# Fitting a nanobody to the helices of a DUF6455 protein

The surface this nanobody covers is built from helices, with aromatic and aliphatic side chains lying among charged ones. It belongs to our target, a DUF6455 family protein from Aliiroseovarius, and the sequence used may be just one domain of that protein.

Target sequence: MPLKSGYDHHANLVDRMADTLGLDLRREMERARLTFQQLDGAVVRCMDCPDPEGCELWMEQRNDGATHAPGICRNKALLENLREYG

Starting nanobody (VHH): QVQLQESGGGLVQPGGSLRLSCAASGLTGSVIFASWYRQAPGKERELVATTHVAFGLTQYADSVKGRFTISRDNAKNTVSLQMNSLKPEDTAVYYCNLDLYSDGRYYDYWGQGTQVTVSS

Predicted complex (target, then binder):
Amino acid sequence: MPLKSGYDHHANLVDRMADTLGLDLRREMERARLTFQQLDGAVVRCMDCPDPEGCELWMEQRNDGATHAPGICRNKALLENLREYG
Amino acid sequence: QVQLQESGGGLVQPGGSLRLSCAASGLTGSVIFASWYRQAPGKERELVATTHVAFGLTQYADSVKGRFTISRDNAKNTVSLQMNSLKPEDTAVYYCNLDLYSDGRYYDYWGQGTQVTVSS
């Protein structure tokens, strides 16, 4: 049974949210716009999310992408700033 | 307890290749970063390659880009460094390093090192 509250689970949620917003995290790191410390921070912030199940549902309903993260997302500012440059 | 053991070091001629391996046992929590460092005699230890395990993202020191490749096999709990086009400047003791996150805390572990010597 997958751990929904663990570090690995929330790393997956961060990755899926980035994908939903059209971000290529590998490319952002190659361009020096994202660091490993920022990624680790994003995962830890996501672990404090009040509604991770709602976040999963939100992303499932947006297979063709989105321009803004949901308001509850603890990583909204980080991800939307990266998207602005991309 | 967490233990890291490097292998694959040795003597090789310039232009040759080596593949280092780091076997990990006793892991708890999540491996966040898996890295290779090196230290030449009289020099400070330097980062060679690292990967953020959960995202599969990698970074390399400028001196090794295009020649070295870090990889991880989650099923075998091993971290590898493929080193191609080796130069005398790559001569060093190479160390495996893992950073783990467990129960709200960060832990880092180091192997004992494996010698790589590049010489004619």

All structures and binding outcomes here come from computation, and none is measured. A script picks the substitutions, and each trial is compared with the working design, the best one so far. Residues are numbered sequentially along each chain, not by an antibody scheme.

## Trial 1: Tyr106 to Arg

When the binder's Tyr106 becomes Arg, its hold on the target should strengthen. The starting nanobody has no reliable modelled placement, but this variant does, with Arg106 in CDR3 forming a salt bridge to the target's Asp40. Tyrosine offers that carboxylate no positive charge, so the new pairing plausibly helps fix the binder's position. Arg106 enters the working design.

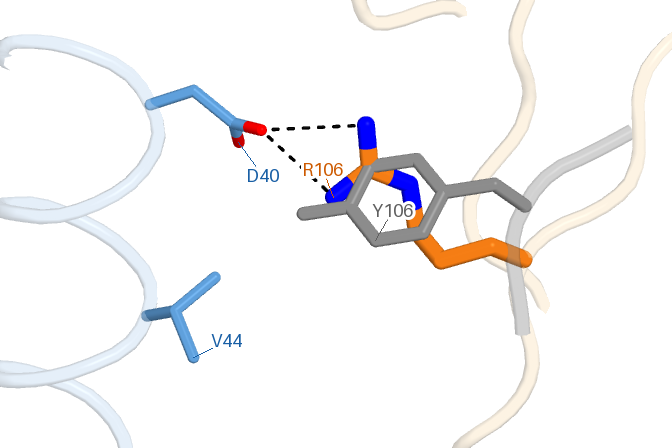
Tyr106 to Arg beside target Asp40 and Val44, with the old side chain gray, the new one orange and target residues blue. Dashes in these pictures mark polar contacts in a single prediction; the text goes by what most predictions agree on, which may be fewer bonds.

## Trial 2: Ala54 to Asn, Phe55 to Ile, Gln59 to Leu

With Ala54 changed to Asn, Phe55 to Ile and Gln59 to Leu, all in CDR2, affinity will probably fall sharply. In the working design, Ala54 grazes the target's Asp8 and Ala11, while Gln59 rests against its Met29 and Phe36. The binder's Phe55 fills a largely hydrophobic patch formed by target Ala11, Val14, Asp15, Leu25, Leu39 and Val43.

The variant cannot be placed with confidence. Losing the broad ring at 55 is a reasonable suspect, but the substitutions arrive together and cannot be judged separately. None is kept.

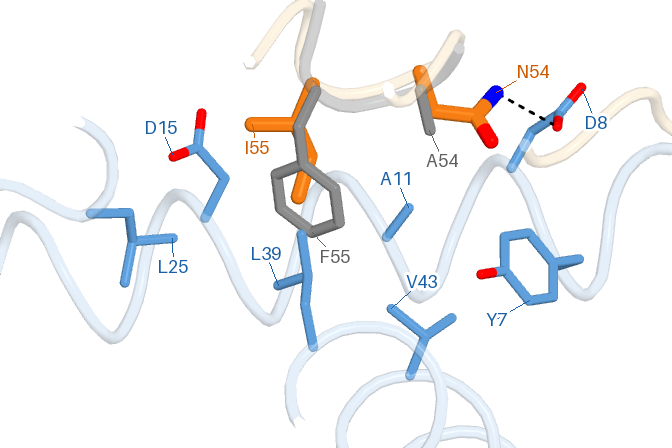
Phe55 to Ile and Ala54 to Asn, with target residues including Asp8, Ala11, Leu25, Leu39 and Val43.

## Trial 3: Phe33 to Val, Thr50 to Val, Thr51 to Lys

The variant carrying Phe33 to Val, Thr50 to Val and Thr51 to Lys is modelled as a weaker binder. All three original residues meet the target's Phe36. Phe33 in CDR1 lies against it and target Asp40, while in CDR2 Thr50 leans on it and Thr51 only brushes it.

Shrinking a ring, removing a hydroxyl and adding a charge could each disturb this cluster. With no dependable pose to tell them apart, the cause stays open, and the working design is unchanged.

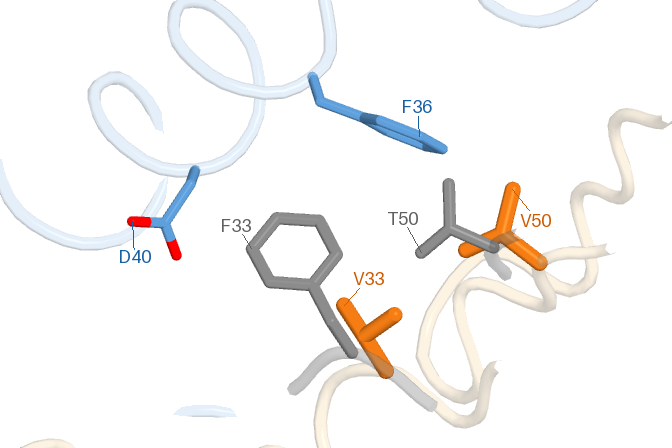
Phe33 to Val and Thr50 to Val near target Phe36 and Asp40.

## Trial 4: Thr51 to Ala, Phe55 to Trp, Arg106 to His

On this prediction, changing Thr51 to Ala, Phe55 to Trp and Arg106 to His would make binding much weaker. Thr51 has only marginal contact with target Phe36 to lose. Tryptophan, however, may crowd the patch that holds the binder's Phe55, and histidine is shorter than arginine and mostly neutral, making it a poor salt-bridge partner for target Asp40. Either could explain why the placement becomes uncertain. All three are dropped.

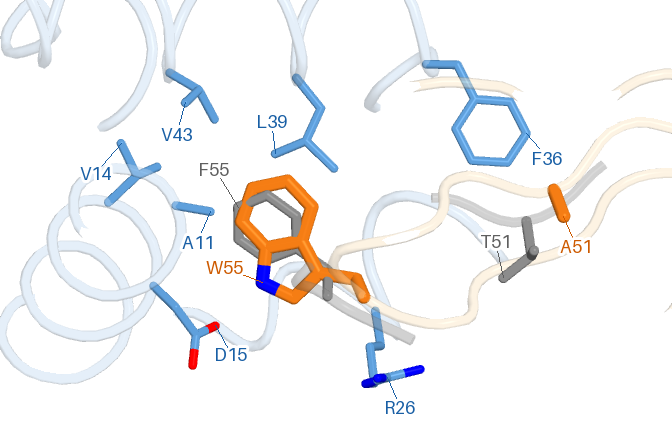
Phe55 to Trp and Thr51 to Ala, with target residues including Ala11, Val14, Phe36, Leu39 and Val43.

## Trial 5: Leu57 to Gln

The Leu57 to Gln substitution reduces predicted affinity. This CDR2 leucine nestles against the target's Arg26, Met29 and Phe36, where a methionine, an aromatic ring and the carbon stretch of an arginine can all offer greasy surface. Glutamine brings a polar amide that probably gains little from such neighbors, and the model no longer settles on a clear pose. Leu57 stays.

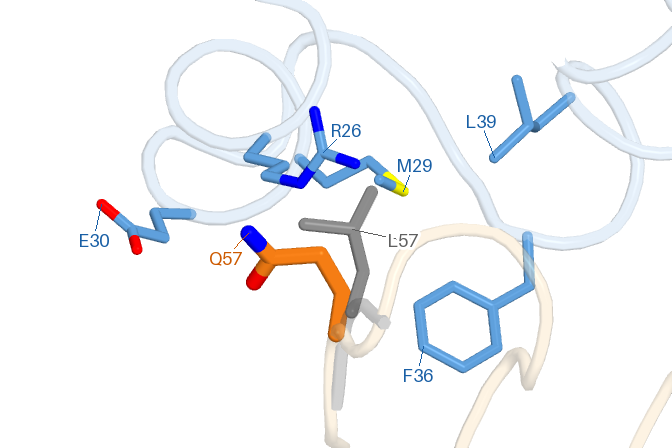
Leu57 to Gln among target Arg26, Met29, Glu30, Phe36 and Leu39.

## Trial 6: Gln59 to Pro

Replacing Gln59 with Pro seems to hurt predicted binding badly. The binder's glutamine, at the end of CDR2, lies along target Met29 and Phe36, whereas the proline variant has no trustworthy pose. Proline lacks both glutamine's reach and a backbone NH, so it may give up the contact and distort the local strand as well. Gln59 is retained.

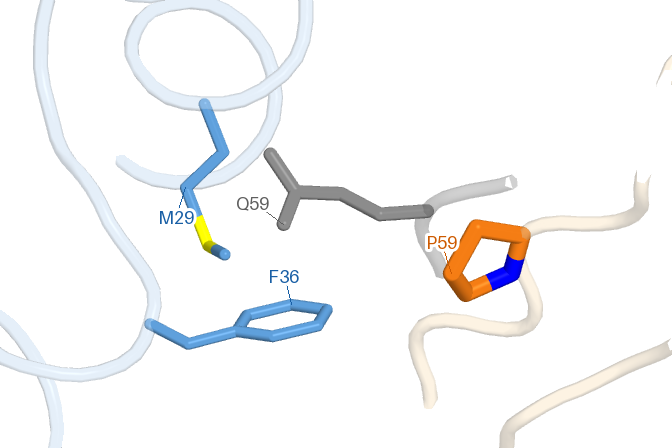
Gln59 to Pro next to target Met29 and Phe36.

## Trial 7: Phe33 to Lys

When Phe33 becomes Lys, binding should weaken greatly. The binder's ring sits against target Phe36 and Asp40. A lysine could in principle pair with that aspartate, yet no convincing complex emerges. The likely lesson is that a flexible, charged chain cannot stand in for a flat aromatic face here, even with an opposite charge nearby. Phe33 remains.

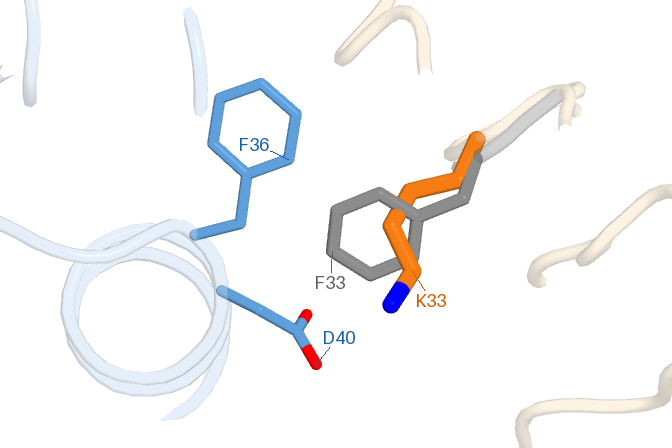
Phe33 to Lys, laid onto the earlier design's pose, with target Phe36 and Asp40.

## Trial 8: Phe55 to Trp, Gly56 to Asn, Gln59 to Glu

If Phe55 becomes Trp, Gly56 becomes Asn and Gln59 becomes Glu, affinity will probably decrease. These CDR2 changes enlarge the ring in the hydrophobic patch, add a side chain where glycine skims target Arg26, and put a negative charge at a position touching target Met29 and Phe36.

The resulting placement is unreliable. Trp55 has now appeared in two weaker variants, which is suggestive, but it has company both times. The set is discarded.

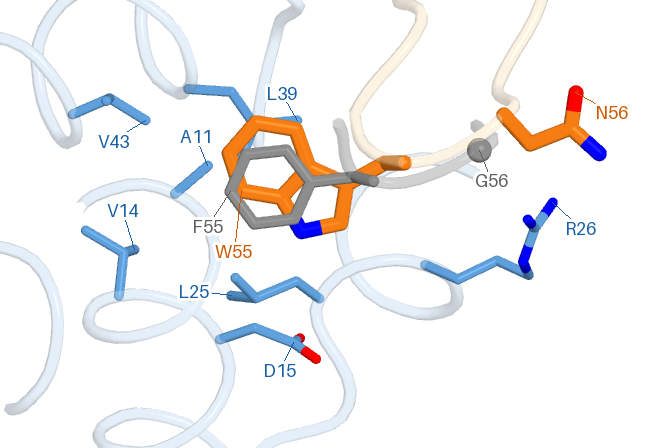
Phe55 to Trp and Gly56 to Asn, with target residues including Ala11, Leu25, Arg26, Leu39 and Val43.

## Trial 9: Ile32 to Asn

The Ile32 to Asn variant behaves as a poorer binder in the model. Ile32, in CDR1, presses against the target's Tyr7, a natural partner for a branched hydrocarbon. Asparagine replaces that nonpolar surface with an amide that prefers water or hydrogen-bond partners, which may be why the pose loses definition. The substitution is not kept.

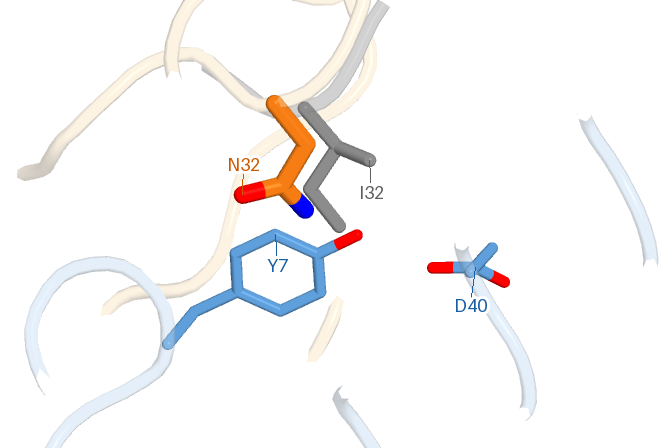
Ile32 to Asn near target Tyr7 and Asp40.

## Trial 10: Thr58 to Asp

On this prediction, changing Thr58 to Asp would leave binding about the same. The CDR2 threonine makes only glancing contact with target Phe36, and the aspartate just grazes Phe36 and Arg26. No salt bridge to that arginine appears, so the position seems too peripheral for the added charge to matter. The working design keeps Thr58.

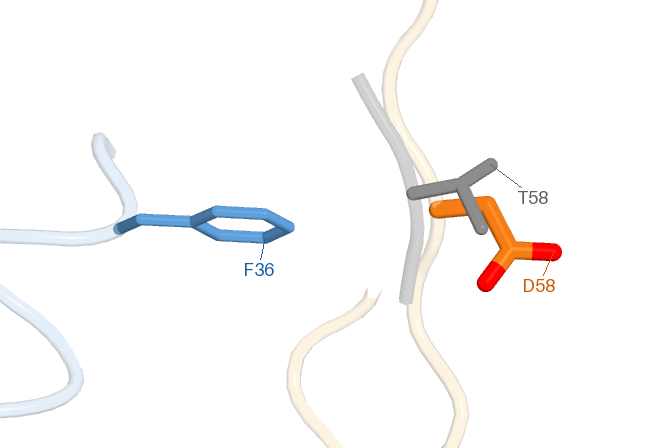
Thr58 to Asp beside target Phe36.

## Trial 11: Arg106 to Asn

The Arg106 to Asn substitution sharply reduces predicted affinity. Short and neutral, asparagine cannot reproduce the CDR3 salt bridge to target Asp40, and confidence in the pose disappears. Since the original tyrosine also leaves the binder without a clear placement, polarity alone looks insufficient here. Arginine's charge and reach are probably what count, and Arg106 stays.

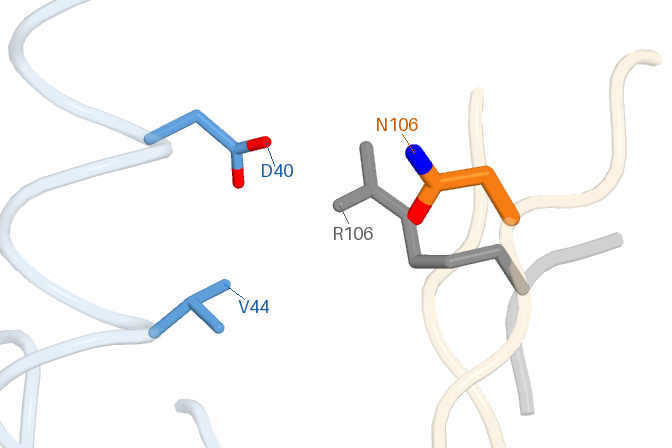
Arg106 to Asn with target Asp40 and Val44.

## Trial 12: Ile32 to Lys

Swapping Ile32 for Lys appears to hurt binding in the prediction. A compact hydrocarbon against target Tyr7 gives way to a long, charged chain, and the model cannot position the variant securely. Lysine can interact favorably with aromatic rings, but there is no sign of that here. Together with the asparagine result, this suggests that the site prefers a nonpolar residue. Lysine is not adopted.

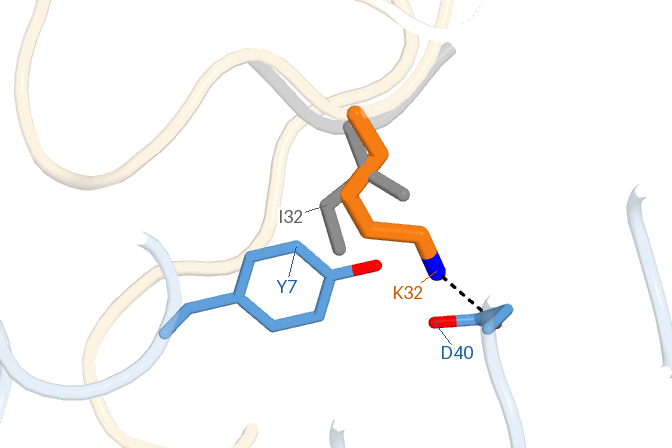
Ile32 to Lys near target Tyr7 and Asp40.

## Trial 13: Ile32 to Val

When Ile32 becomes Val, binding should strengthen greatly. Valine lies against target Tyr7 just as isoleucine does, so the contacts alone do not explain the gain. It keeps the branched, nonpolar character that asparagine and lysine lack while being one carbon smaller than isoleucine, which might let CDR1 sit more comfortably. Val32 joins Arg106 in the working design.

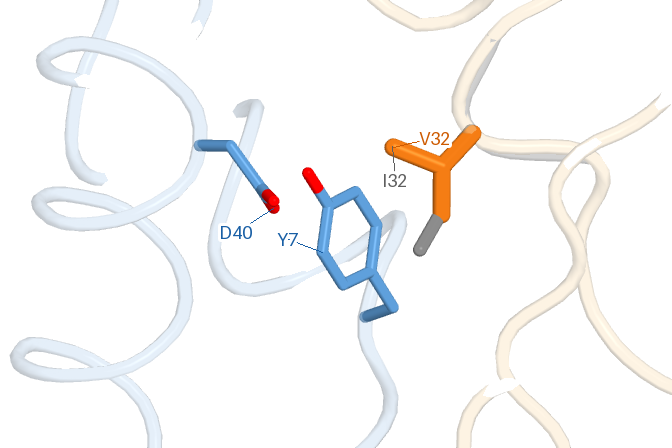
Ile32 to Val near target Tyr7 and Asp40.

## Trial 14: Phe33 to Met

With Phe33 changed to Met, affinity will probably drop steeply. The binder still has a defined pose, and methionine still meets target Phe36, but the contact with target Asp40 is gone. Since both methionine and lysine fare badly here, hydrophobicity or length alone seems inadequate. The rigid ring may be needed to span both target residues, and Phe33 is kept.

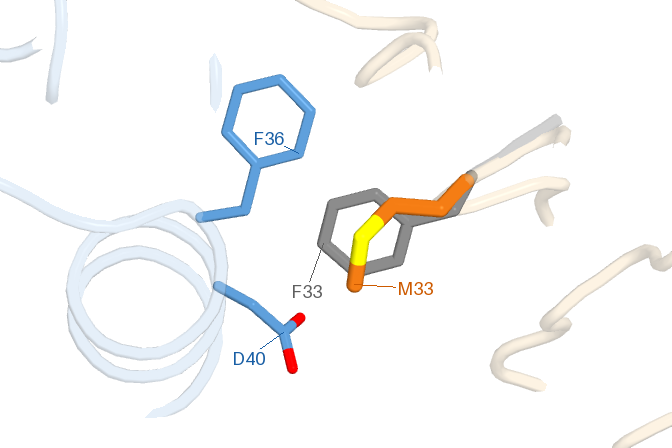
Phe33 to Met with target Phe36 and Asp40.

## Trial 15: Gly56 to Pro

The Gly56 to Pro variant is modelled as a far weaker binder. Glycine makes a light contact with target Arg26, while proline has no consistent contact with the target. So small a loss hardly explains so large an effect. More likely, proline's constrained backbone ill suits this part of CDR2, right between the binder's Phe55 and Leu57. The substitution is set aside.

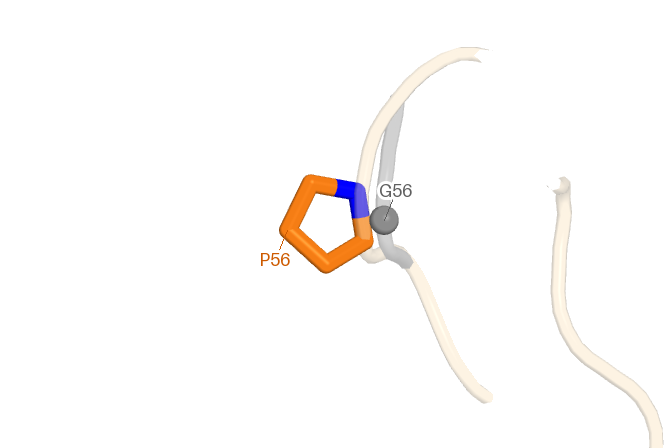
Gly56 to Pro, with no target residue close enough to be drawn.

## Trial 16: Ser30 to Tyr, Thr50 to Ile, Gly56 to Pro

On this prediction, combining Ser30 to Tyr, Thr50 to Ile and Gly56 to Pro would weaken binding severely. Ser30 in CDR1 hydrogen-bonds to target Asp8, an arrangement the much longer tyrosine may not preserve. Isoleucine adds bulk where Thr50 meets target Phe36, and proline again replaces the glycine near target Arg26.

No credible pose results. Because Pro56 is already very damaging alone, we learn little about the other two substitutions. None goes forward.

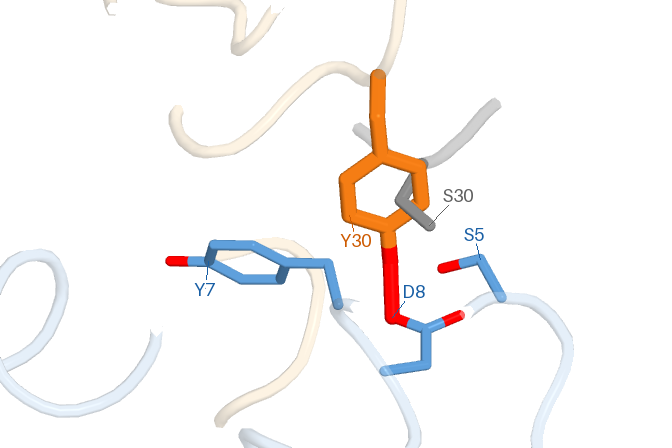
Ser30 to Tyr near target Ser5, Tyr7 and Asp8.

## Trial 17: Phe55 to Arg

The Phe55 to Arg substitution greatly lowers predicted affinity. Although the target's Asp15 borders this site, the rest of the patch is nonpolar: Ala11, Val14, Leu25, Leu39 and Val43. Burying a charge there probably costs more than pairing with the aspartate could repay, and the binder loses its well-defined placement. This is direct evidence for the importance of Phe55, which stays.

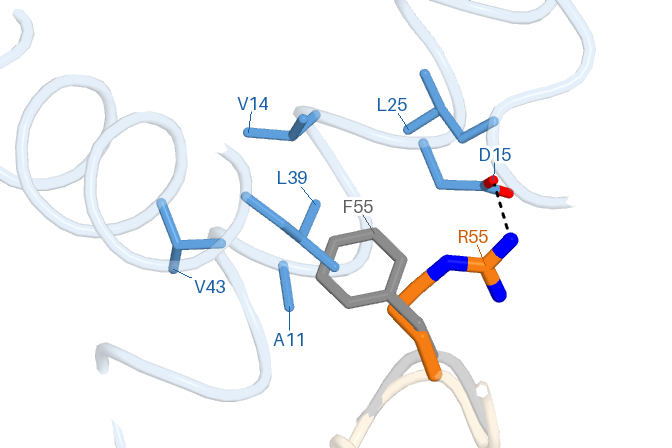
Phe55 to Arg among target Ala11, Val14, Asp15, Leu25, Leu39 and Val43.

## Trial 18: Ser30 to Asn, His52 to Phe, Gly56 to Asp

Together, Ser30 to Asn, His52 to Phe and Gly56 to Asp seem to help predicted binding. In CDR1, Asn30 preserves serine's hydrogen bond to target Asp8 and also rests against Asp8 and Tyr7.

In CDR2, Phe52 gives up histidine's hydrogen bond to target Tyr7, but maintains the packing against Tyr7, Phe36 and Leu39 and extends it to Asp40. A nonpolar ring plausibly suits those mostly hydrophobic neighbors. Asp56 turns glycine's faint contact with target Arg26 into a hydrogen bond involving the backbone, with no salt bridge seen.

Any of these could contribute, and none is tested alone. All three enter the working design.

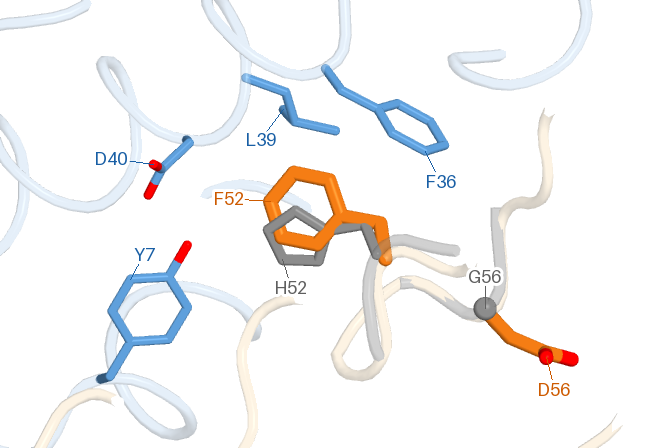
His52 to Phe and Gly56 to Asp, with target Tyr7, Phe36, Leu39 and Asp40.

## The final design

The best design overall comes from trial 18 and carries Ser30 to Asn, Ile32 to Val, His52 to Phe, Gly56 to Asp and Tyr106 to Arg. It is predicted to bind far better than the starting nanobody, with a confidently modelled interface.

Final sequence: QVQLQESGGGLVQPGGSLRLSCAASGLTGNVVFASWYRQAPGKERELVATTFVAFDLTQYADSVKGRFTISRDNAKNTVSLQMNSLKPEDTAVYYCNLDLYSDGRRYDYWGQGTQVTVSS

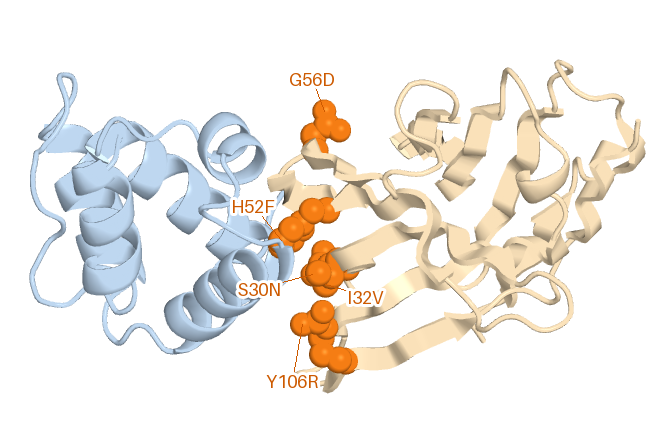
The whole final complex, with the target pale blue, the binder pale orange and side chains that differ from the start as orange spheres.

## What this target wants from a binder

The predictions favor a hydrophobic, aromatic core. The binder's Phe55 fills the patch around target Val14, Leu25, Leu39 and Val43. Its Phe33, Phe52 and Leu57 gather around target Phe36, supported by Thr50 and Gln59. Against target Tyr7, a small, branched, nonpolar residue at binder position 32 does best, with valine well ahead of isoleucine. The binder's Tyr101 also meets target Tyr7 and Met47, though it is never varied.

Among polar contacts, the clearest predicted preference is for arginine at binder position 106, paired with target Asp40. The binder's Asn30 and Asp56 add hydrogen bonds to target Asp8 and Arg26, but their benefit, like that of Phe52, is seen only in combination.

In the binder, the predictions argue against polar or charged replacements at 32, 33, 55 and 57, methionine at 33, asparagine or tyrosine at 106, and proline at 56 or 59. Above all, they give no support to trading an aromatic ring for a positive charge just because a target aspartate lies nearby.